The target is the methylated-DNA-[protein]-cysteine S-methyltransferase DNA binding domain-containing protein from Pseudomonadota.

Target sequence: MTNPDKPKVKKPTDWRKRFDKAKPPKTLILHTDFAGIKTGTTMYIGSPGSIANYISRIPAGEVRSIERMRNELARKNDAQATCPVTTAIYLKVVAEVALADLAEGKPSTGVVPFWRVIEPDSKIAKKLSCDSKVIEHCRILEQAGGA

Starting minibinder sequence: SDDSADDGLPYFKREIPKVEKIEDAELIIFILKEWIEFLDPSPENERKAKRYLRKAQKRLEELKAQ

The predicted pose of the binder on its target:
Amino acid sequence: MTNPDKPKVKKPTDWRKRFDKAKPPKTLILHTDFAGIKTGTTMYIGSPGSIANYISRIPAGEVRSIERMRNELARKNDAQATCPVTTAIYLKVVAEVALADLAEGKPSTGVVPFWRVIEPDSKIAKKLSCDSKVIEHCRILEQAGGA
Amino acid sequence: SDDSADDGLPYFKREIPKVEKIEDAELIIFILKEWIEFLDPSPENERKAKRYLRKAQKRLEELKAQ
């Protein structure tokens, strides 16, 4: 029988502290083409908090692509686009905070449900401090249990 | 698509010397600061990213002097 609970020693990033230190969201007008977004576009730059809030509003058993999240965040904030680079950065922070909460024994209903946005085999998932099976498992449980 | 922290550094190395507008330099500087602060890079990648940040800041100064 495998013991998945054996902790690795982590002197790790205090992800809650990084989440709390983040700068507030902002919107800017691009004066150059950036990351596939054209000059003249208004671009929203979120925060871990704004991304966490979005994800927490996704109903259990539903998923949203990162692209859909970016589009909806842009529209909510009166911008034409959301920065893909900072979105990926802040999404990792949100996921790592949720993972730390789960490791502390919080129920999945009490953490930001990052599995509703992060695909199990995505580049972002591969950089998280969990096995991709965690995301897969959380999604399966929500679909089987309904909302 | 998403770039990993380790995969994104060659982009900055290549593009910073080519920057010709103040606004481009300022955005790159902002992104590098966020990258360093929030992605928890390896010590090696953090050193590289801080070096690129200093180069971007120098490029910004050069552009402002024109």

All structures and binding outcomes here are computed predictions, and none comes from a measurement.

## Variant 1: F30L

Problem. F30, in the binder's second helix, rests against target K26 and I45. How does F30L fare compared with the starting design?

Solution. It is predicted to fare worse, so the start remains the working design. No reliable bound arrangement emerges for the variant. Leucine may be too small to cover the surface that the ring covers.

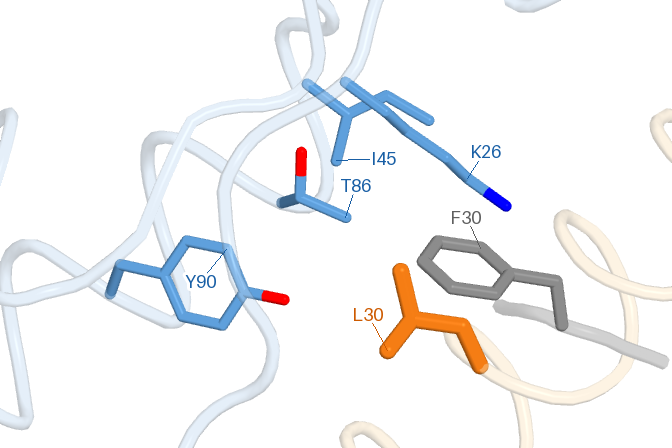
The F30L swap, with the old side chain gray, the new one orange, and target K26, I45, T86 and Y90 blue. The close-ups each come from a single predicted structure, whose polar contacts are dashed; the text follows the consensus of the predictions, so the two can differ.

## Variant 2: I31E/W35D

Problem. In the same helix, binder I31 lies against target F34, and binder W35 grazes target I89. True or false: I31E/W35D would boost affinity.

Solution. False; predicted affinity falls steeply, and the binder cannot be placed with confidence. Putting carboxylates against a nonpolar surface is probably costly, though the two swaps cannot be judged separately.

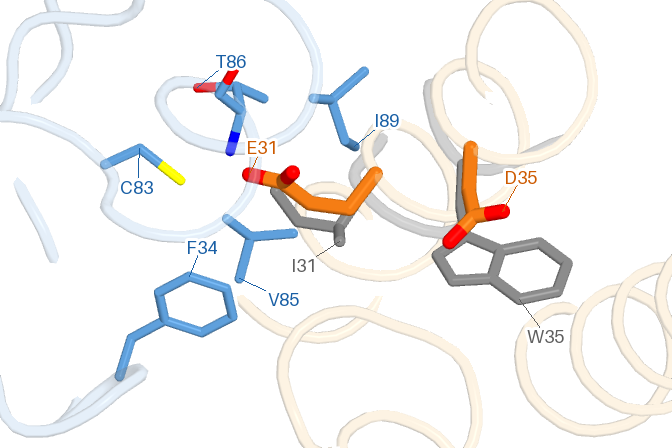
The I31E/W35D swaps with target F34, C83, V85, T86 and I89.

## Variant 3: D3E

Problem. D3, in the binder's N-terminal loop, has no consistent contact with the target. Rate D3E as positive, negative or null for affinity.

Solution. Positive in the prediction, and D3E enters the working design. E3 only brushes target P84, K123 and I124. Elsewhere, binder A5 meets target I89 as binder F38 leaves it, and binder E34 gains a salt bridge to target K23. The longer side chain may help the binder settle differently.

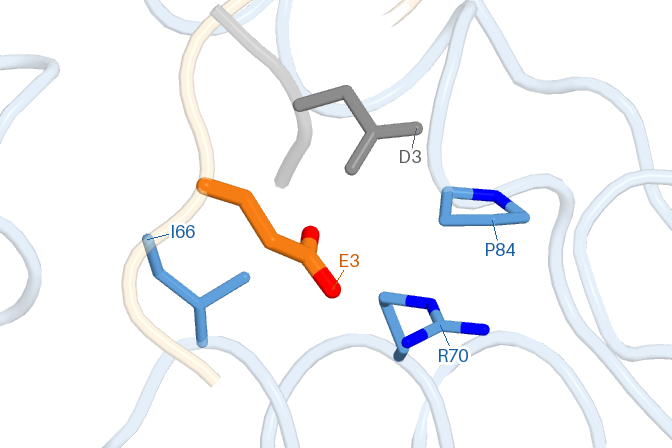
The D3E swap with target I66, R70 and P84, the old binder laid onto the new pose.

## Variant 4: D2I/L39A

Problem. Binder D2 touches target S122 and K123 and hydrogen-bonds to the latter's backbone. Binder L39, in the loop after the second helix, contacts target I89 and K92. With D2I/L39A, should we expect improvement?

Solution. Yes, a large improvement is expected, and both swaps are carried forward. I2 sits against target P84 and V85, while A39 only skims the leucine's former partners. Binder F12 and I28 now reach target F34, and binder F38 regains target I89. A new hydrophobic anchor at position 2 is a plausible cause, but neither swap is tested alone.

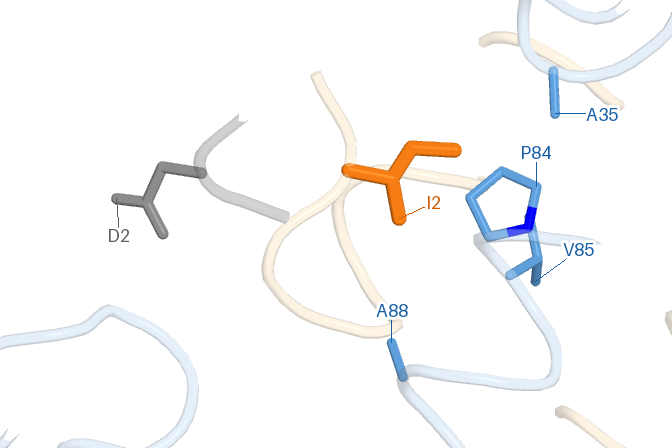
The D2I swap with target A35, P84, V85 and A88, the old binder laid onto the new pose.

## Variant 5: E3R

Problem. Binder E3 now rests on target K123. Would E3R be a gain or a loss for binding?

Solution. A large predicted loss, so E3 stays. R3 makes only glancing contact with target A88 and I124. Binder D6 replaces S4 against target K127, and binder F12 and I28 leave target F34. In this design, a positive charge near the target's lysines may shift the loop and disturb packing farther away.

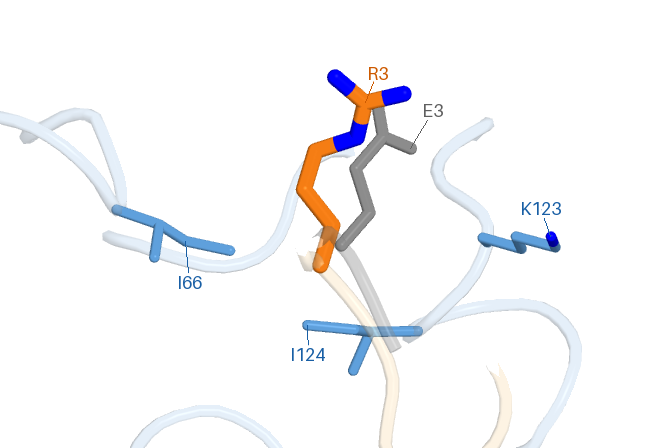
The E3R swap with target I66, K123 and I124.

## Variant 6: E34F

Problem. Binder E34, in the second helix, hydrogen-bonds to target Y90. Is the E34F variant a stronger binder than the working design?

Solution. No, it is predicted to be much weaker. The new ring lies against target T86, I89 and Y90, but the hydrogen bond is gone, and binder Y11 takes over from F12 on target F34. Added packing apparently cannot replace the polar interaction.

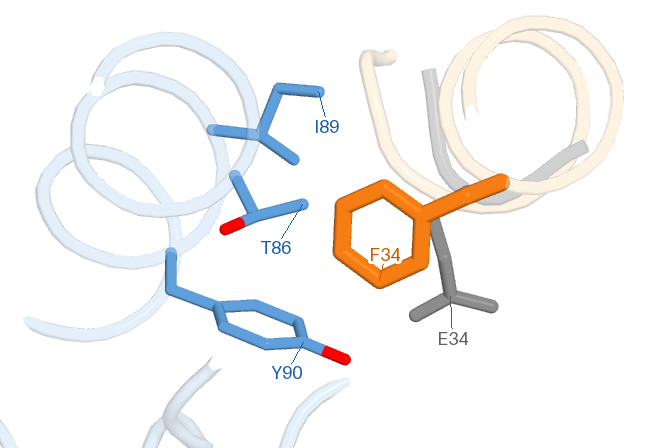
The E34F swap with target T86, I89 and Y90.

## Variant 7: E37R

Problem. Binder E37, near the end of the second helix, forms a salt bridge with target K21. How does E37R fare against the working design?

Solution. It fares far worse in the prediction. R37 makes a backbone hydrogen bond with target R18, the salt bridge disappears, and binder I28 leaves target F34. The bulky guanidinium group may fit poorly here, but the contacts do not establish why the drop is so large.

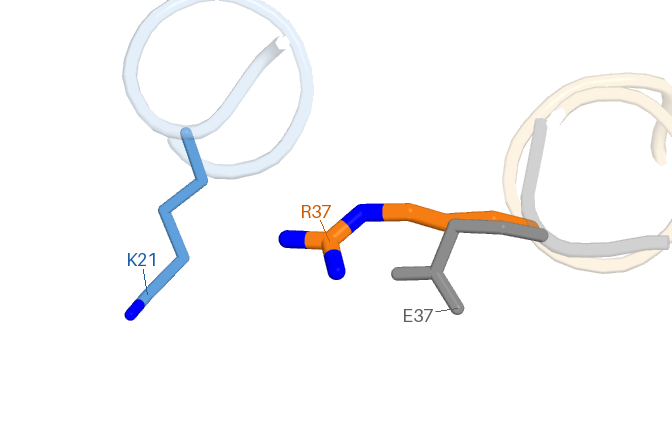
The E37R swap with target K21.

## Variant 8: E34K

Problem. The working design retains E34 and its hydrogen bond to target Y90. True or false: E34K would raise affinity.

Solution. False; computed affinity drops sharply. K34 scarcely reaches target K23, I89 and Y90, and contacts around target H31 and F34 rearrange. Lysine's charged amine cannot accept a hydrogen bond as glutamate does, and target K23 may also repel it.

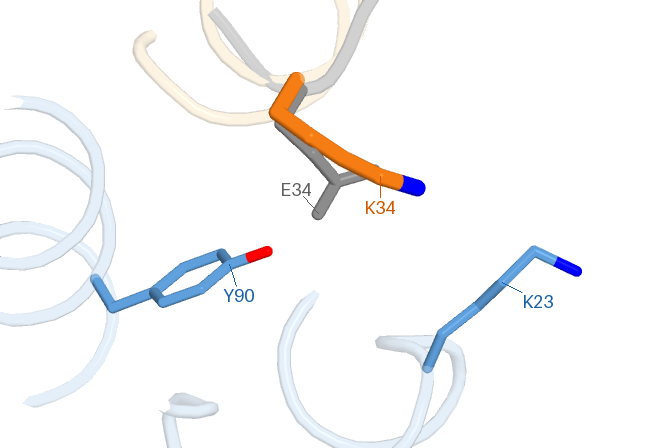
The E34K swap with target K23 and Y90.

## Variant 9: L27F

Problem. Binder L27, in the second helix, nestles against target L28 and M43. Is L27F positive, negative or null for affinity?

Solution. Negative, according to the prediction. F27 keeps both partners and adds target L30, F34 and I45, while binder I31 loses its contact with target F34. The ring may crowd out its neighbor one helical turn away, so touching more residues need not mean a better fit.

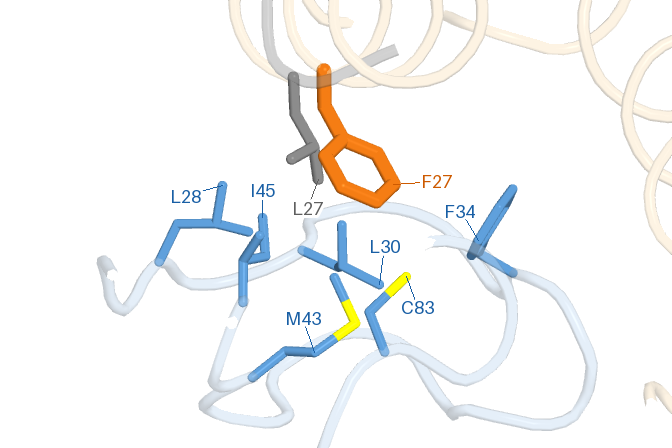
The L27F swap with target L28, L30, F34, M43, I45 and C83.

## Variant 10: D40G

Problem. Binder D40, in the loop after the second helix, leans on target W15. If we introduce D40G, should the binder improve?

Solution. No, expect a decline. G40 only grazes target R18 and K92. Among other shifts, binder F38 leaves target I89 and binder I28 leaves target F34. Removing the side chain gives up the tryptophan contact and probably loosens the loop.

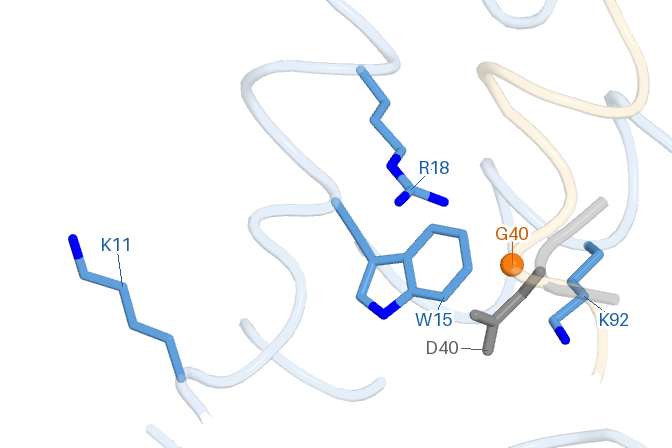
The D40G swap with target K11, W15, R18 and K92.

## Variant 11: E37K

Problem. Binder E37 still pairs with target K21. Would E37K be a gain or a loss for binding?

Solution. Neither; predicted binding is about level, and E37 stays. Like arginine, K37 trades the salt bridge for a backbone hydrogen bond with target R18. Binder L27 also loses target M43. The bridge therefore seems dispensable, and charge reversal alone cannot account for the E37R result.

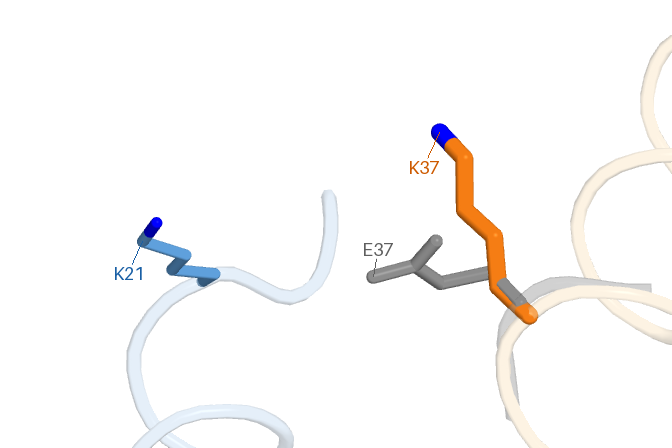
The E37K swap with target K21.

## Variant 12: L27F/F30M

Problem. Binder L27 contacts target L28 and M43, and binder F30 contacts target K23, K26 and I45. Does L27F/F30M bind more strongly than the working design?

Solution. No, it is modelled as weaker. F27 again spreads over target L28, L30, F34, M43 and I45, and binder I31 again leaves target F34. M30 keeps only target K26. A flexible neighbor apparently does not make up for the larger ring at position 27.

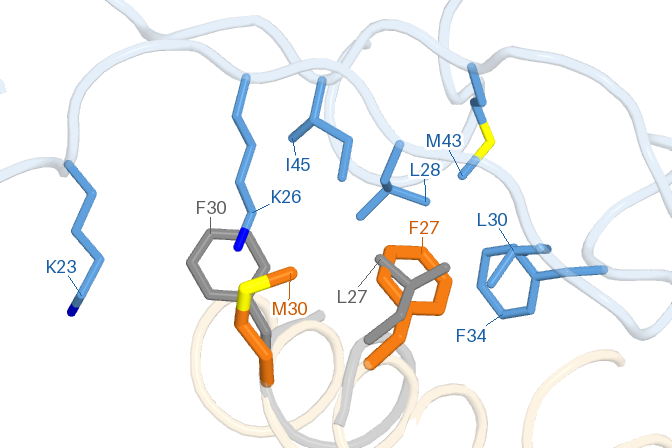
The L27F/F30M swaps with target K23, K26, L28, L30, F34, M43 and I45.

## Variant 13: E34W

Problem. E34W puts an indole in place of the binder glutamate that hydrogen-bonds to target Y90. How does this variant compare with the working design?

Solution. It is predicted to fare much worse. W34 rests on target A22 and Y90 without the hydrogen bond. Binder F30 loses target I45, and binder F12 and I28 lose target F34. All three replacements of E34 remove the carboxylate, which suggests that this group is what the site needs.

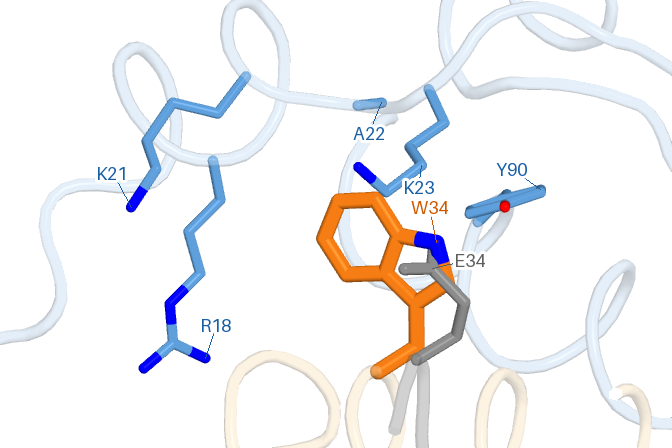
The E34W swap with target R18, K21, A22, K23 and Y90.

## Variant 14: W35Y

Problem. Binder W35, in the second helix, now lies against target I89. True or false: W35Y would boost affinity.

Solution. True, predicted affinity goes up, and W35Y joins the working design. Y35 keeps the contact with target I89. In the binder's first helix, A5, D7 and Y11 gain contacts with target A88, K123 and F34 respectively, while binder D24 loses hydrogen bonds to the backbone of target H31 and T32. The smaller ring may let the first helix draw closer.

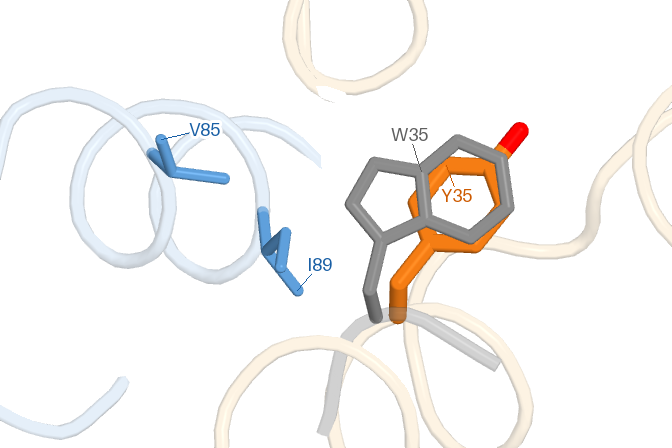
The W35Y swap with target V85 and I89.

## Variant 15: E37D

Problem. Binder E37 lies along target K21 and forms a salt bridge with it. Rate E37D as positive, negative or null for affinity.

Solution. Null is the prediction, so the swap is not kept. The shorter D37 hardly reaches target R18 and K21, while binder K21 gains a contact with target H31. Once again, the salt bridge appears to contribute little.

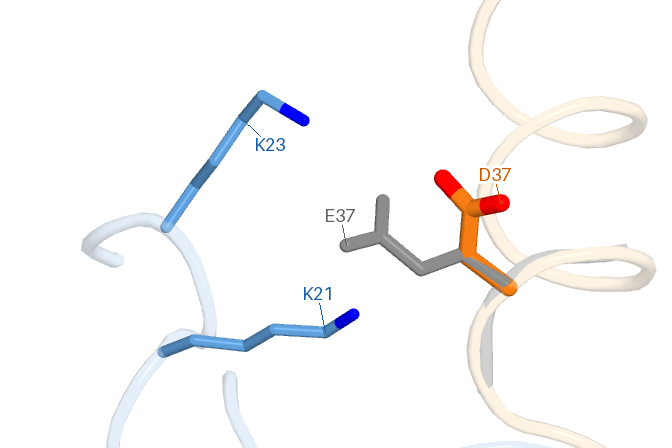
The E37D swap with target K21 and K23.

## Variant 16: Y11F

Problem. Binder Y11, in the first helix, covers target F34 and A35 and hydrogen-bonds to the latter's backbone. Should we expect Y11F to improve the binder?

Solution. No, expect no meaningful change; Y11 stays. F11 loses the hydrogen bond but keeps both packing partners, suggesting that the hydroxyl adds little to what the ring provides.

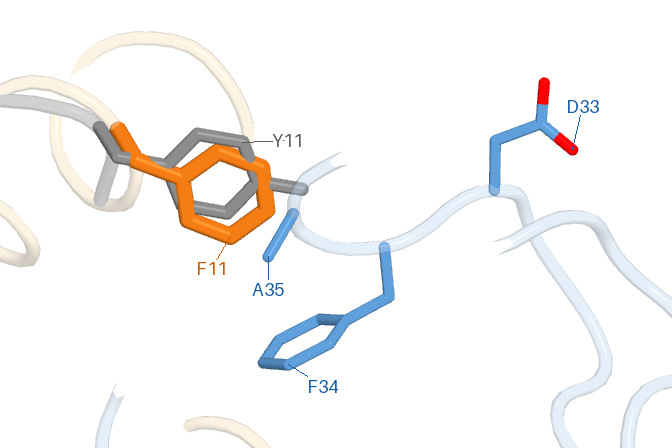
The Y11F swap with target D33, F34 and A35.

## Variant 17: E3R/K21R

Problem. Binder E3 rests on target K123, and binder K21, in the loop before the second helix, brushes target H31. Would E3R/K21R be a gain or a loss?

Solution. Neither one in the prediction, and the working design is unchanged. R3 keeps target K123, and R21 settles against target H31. E3R alone is strongly unfavorable in variant 5, but both K21R and W35Y are present here, so the tolerance cannot be assigned to either.

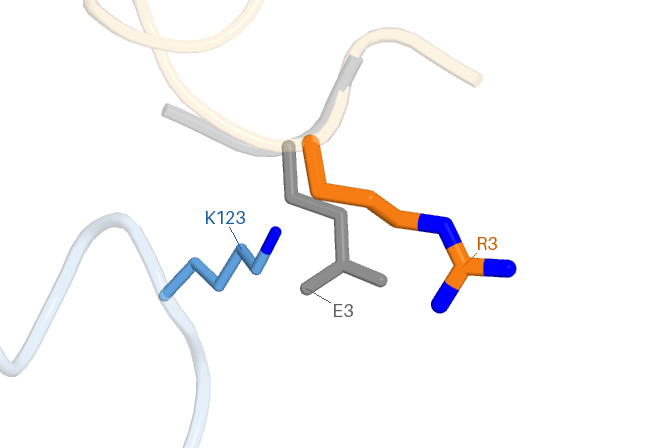
The E3R swap with target K123.

## Variant 18: I2V

Problem. Binder I2 sits against target P84 and V85. Is the I2V variant a stronger binder than the working design?

Solution. No, it is predicted to be about equivalent, and I2 stays. V2 holds the same partners. Binder D24 regains its hydrogen bonds to the target backbone, while binder Y11 loses its own. Either branched hydrophobic side chain seems adequate for this patch.

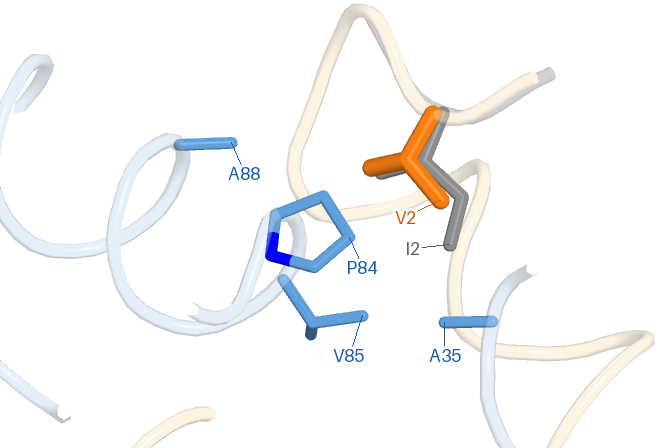
The I2V swap with target A35, P84, V85 and A88.

## Variant 19: K21V

Problem. Binder K21 makes only light contact with target H31. How does K21V fare compared with the working design?

Solution. It is predicted to fare about equally and is not kept. V21 rests against target H31, while binder D24 loses its contact there. This loop position seems to need neither length nor charge.

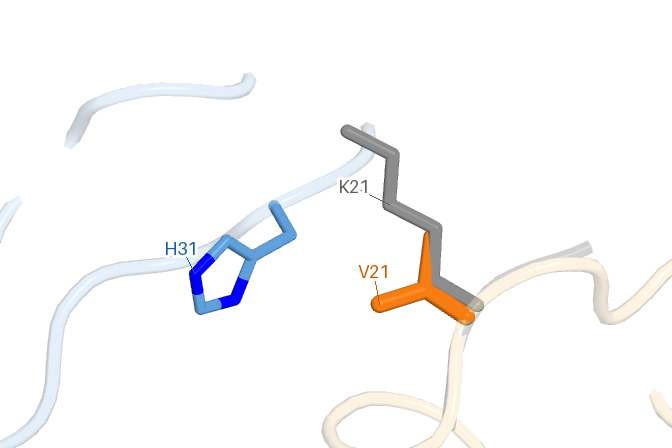
The K21V swap with target H31.

## What the target wants

The best design overall is variant 14, which carries D2I/D3E/W35Y/L39A. It is predicted to bind far better than the start, with a confidently modelled interface.

Final sequence: SIESADDGLPYFKREIPKVEKIEDAELIIFILKEYIEFADPSPENERKAKRYLRKAQKRLEELKAQ

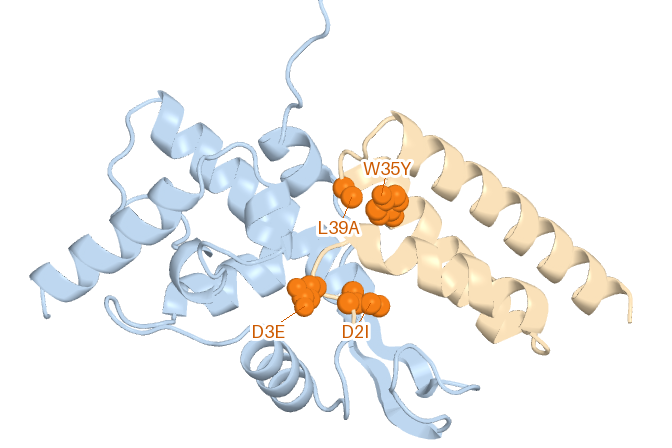
The whole final complex, with the target pale blue, the binder pale orange, and the side chains that differ from the start as orange spheres.

The predictions favor a second helix with a hydrophobic face of well-matched sizes. Binder L27 meets target F34 and M43, binder F30 meets target K26 and I45, and binder I31 meets target F34, V85 and T86. Against target I89, tyrosine is preferred to tryptophan at binder position 35. The clearest polar requirement is binder E34, which bonds to target Y90 and K23, and binder D40 is worth keeping beside target T13, W15 and R18.

Toward the binder's N-terminus, the favored designs place isoleucine or valine at position 2 against target P84 and V85, although the gain from D2I cannot be separated from that of L39A. Glutamate is preferred to aspartate at position 3, and either tyrosine or phenylalanine serves at 11. Binder position 21 is permissive, and 37 accepts glutamate, aspartate or lysine.

The predictions argue against aromatic residues or lysine at binder position 34, phenylalanine at 27, leucine at 30, paired acids at 31 and 35, arginine at 37 and glycine at 40. Arginine at 3 is a risk whose predicted cost depends on the rest of the design.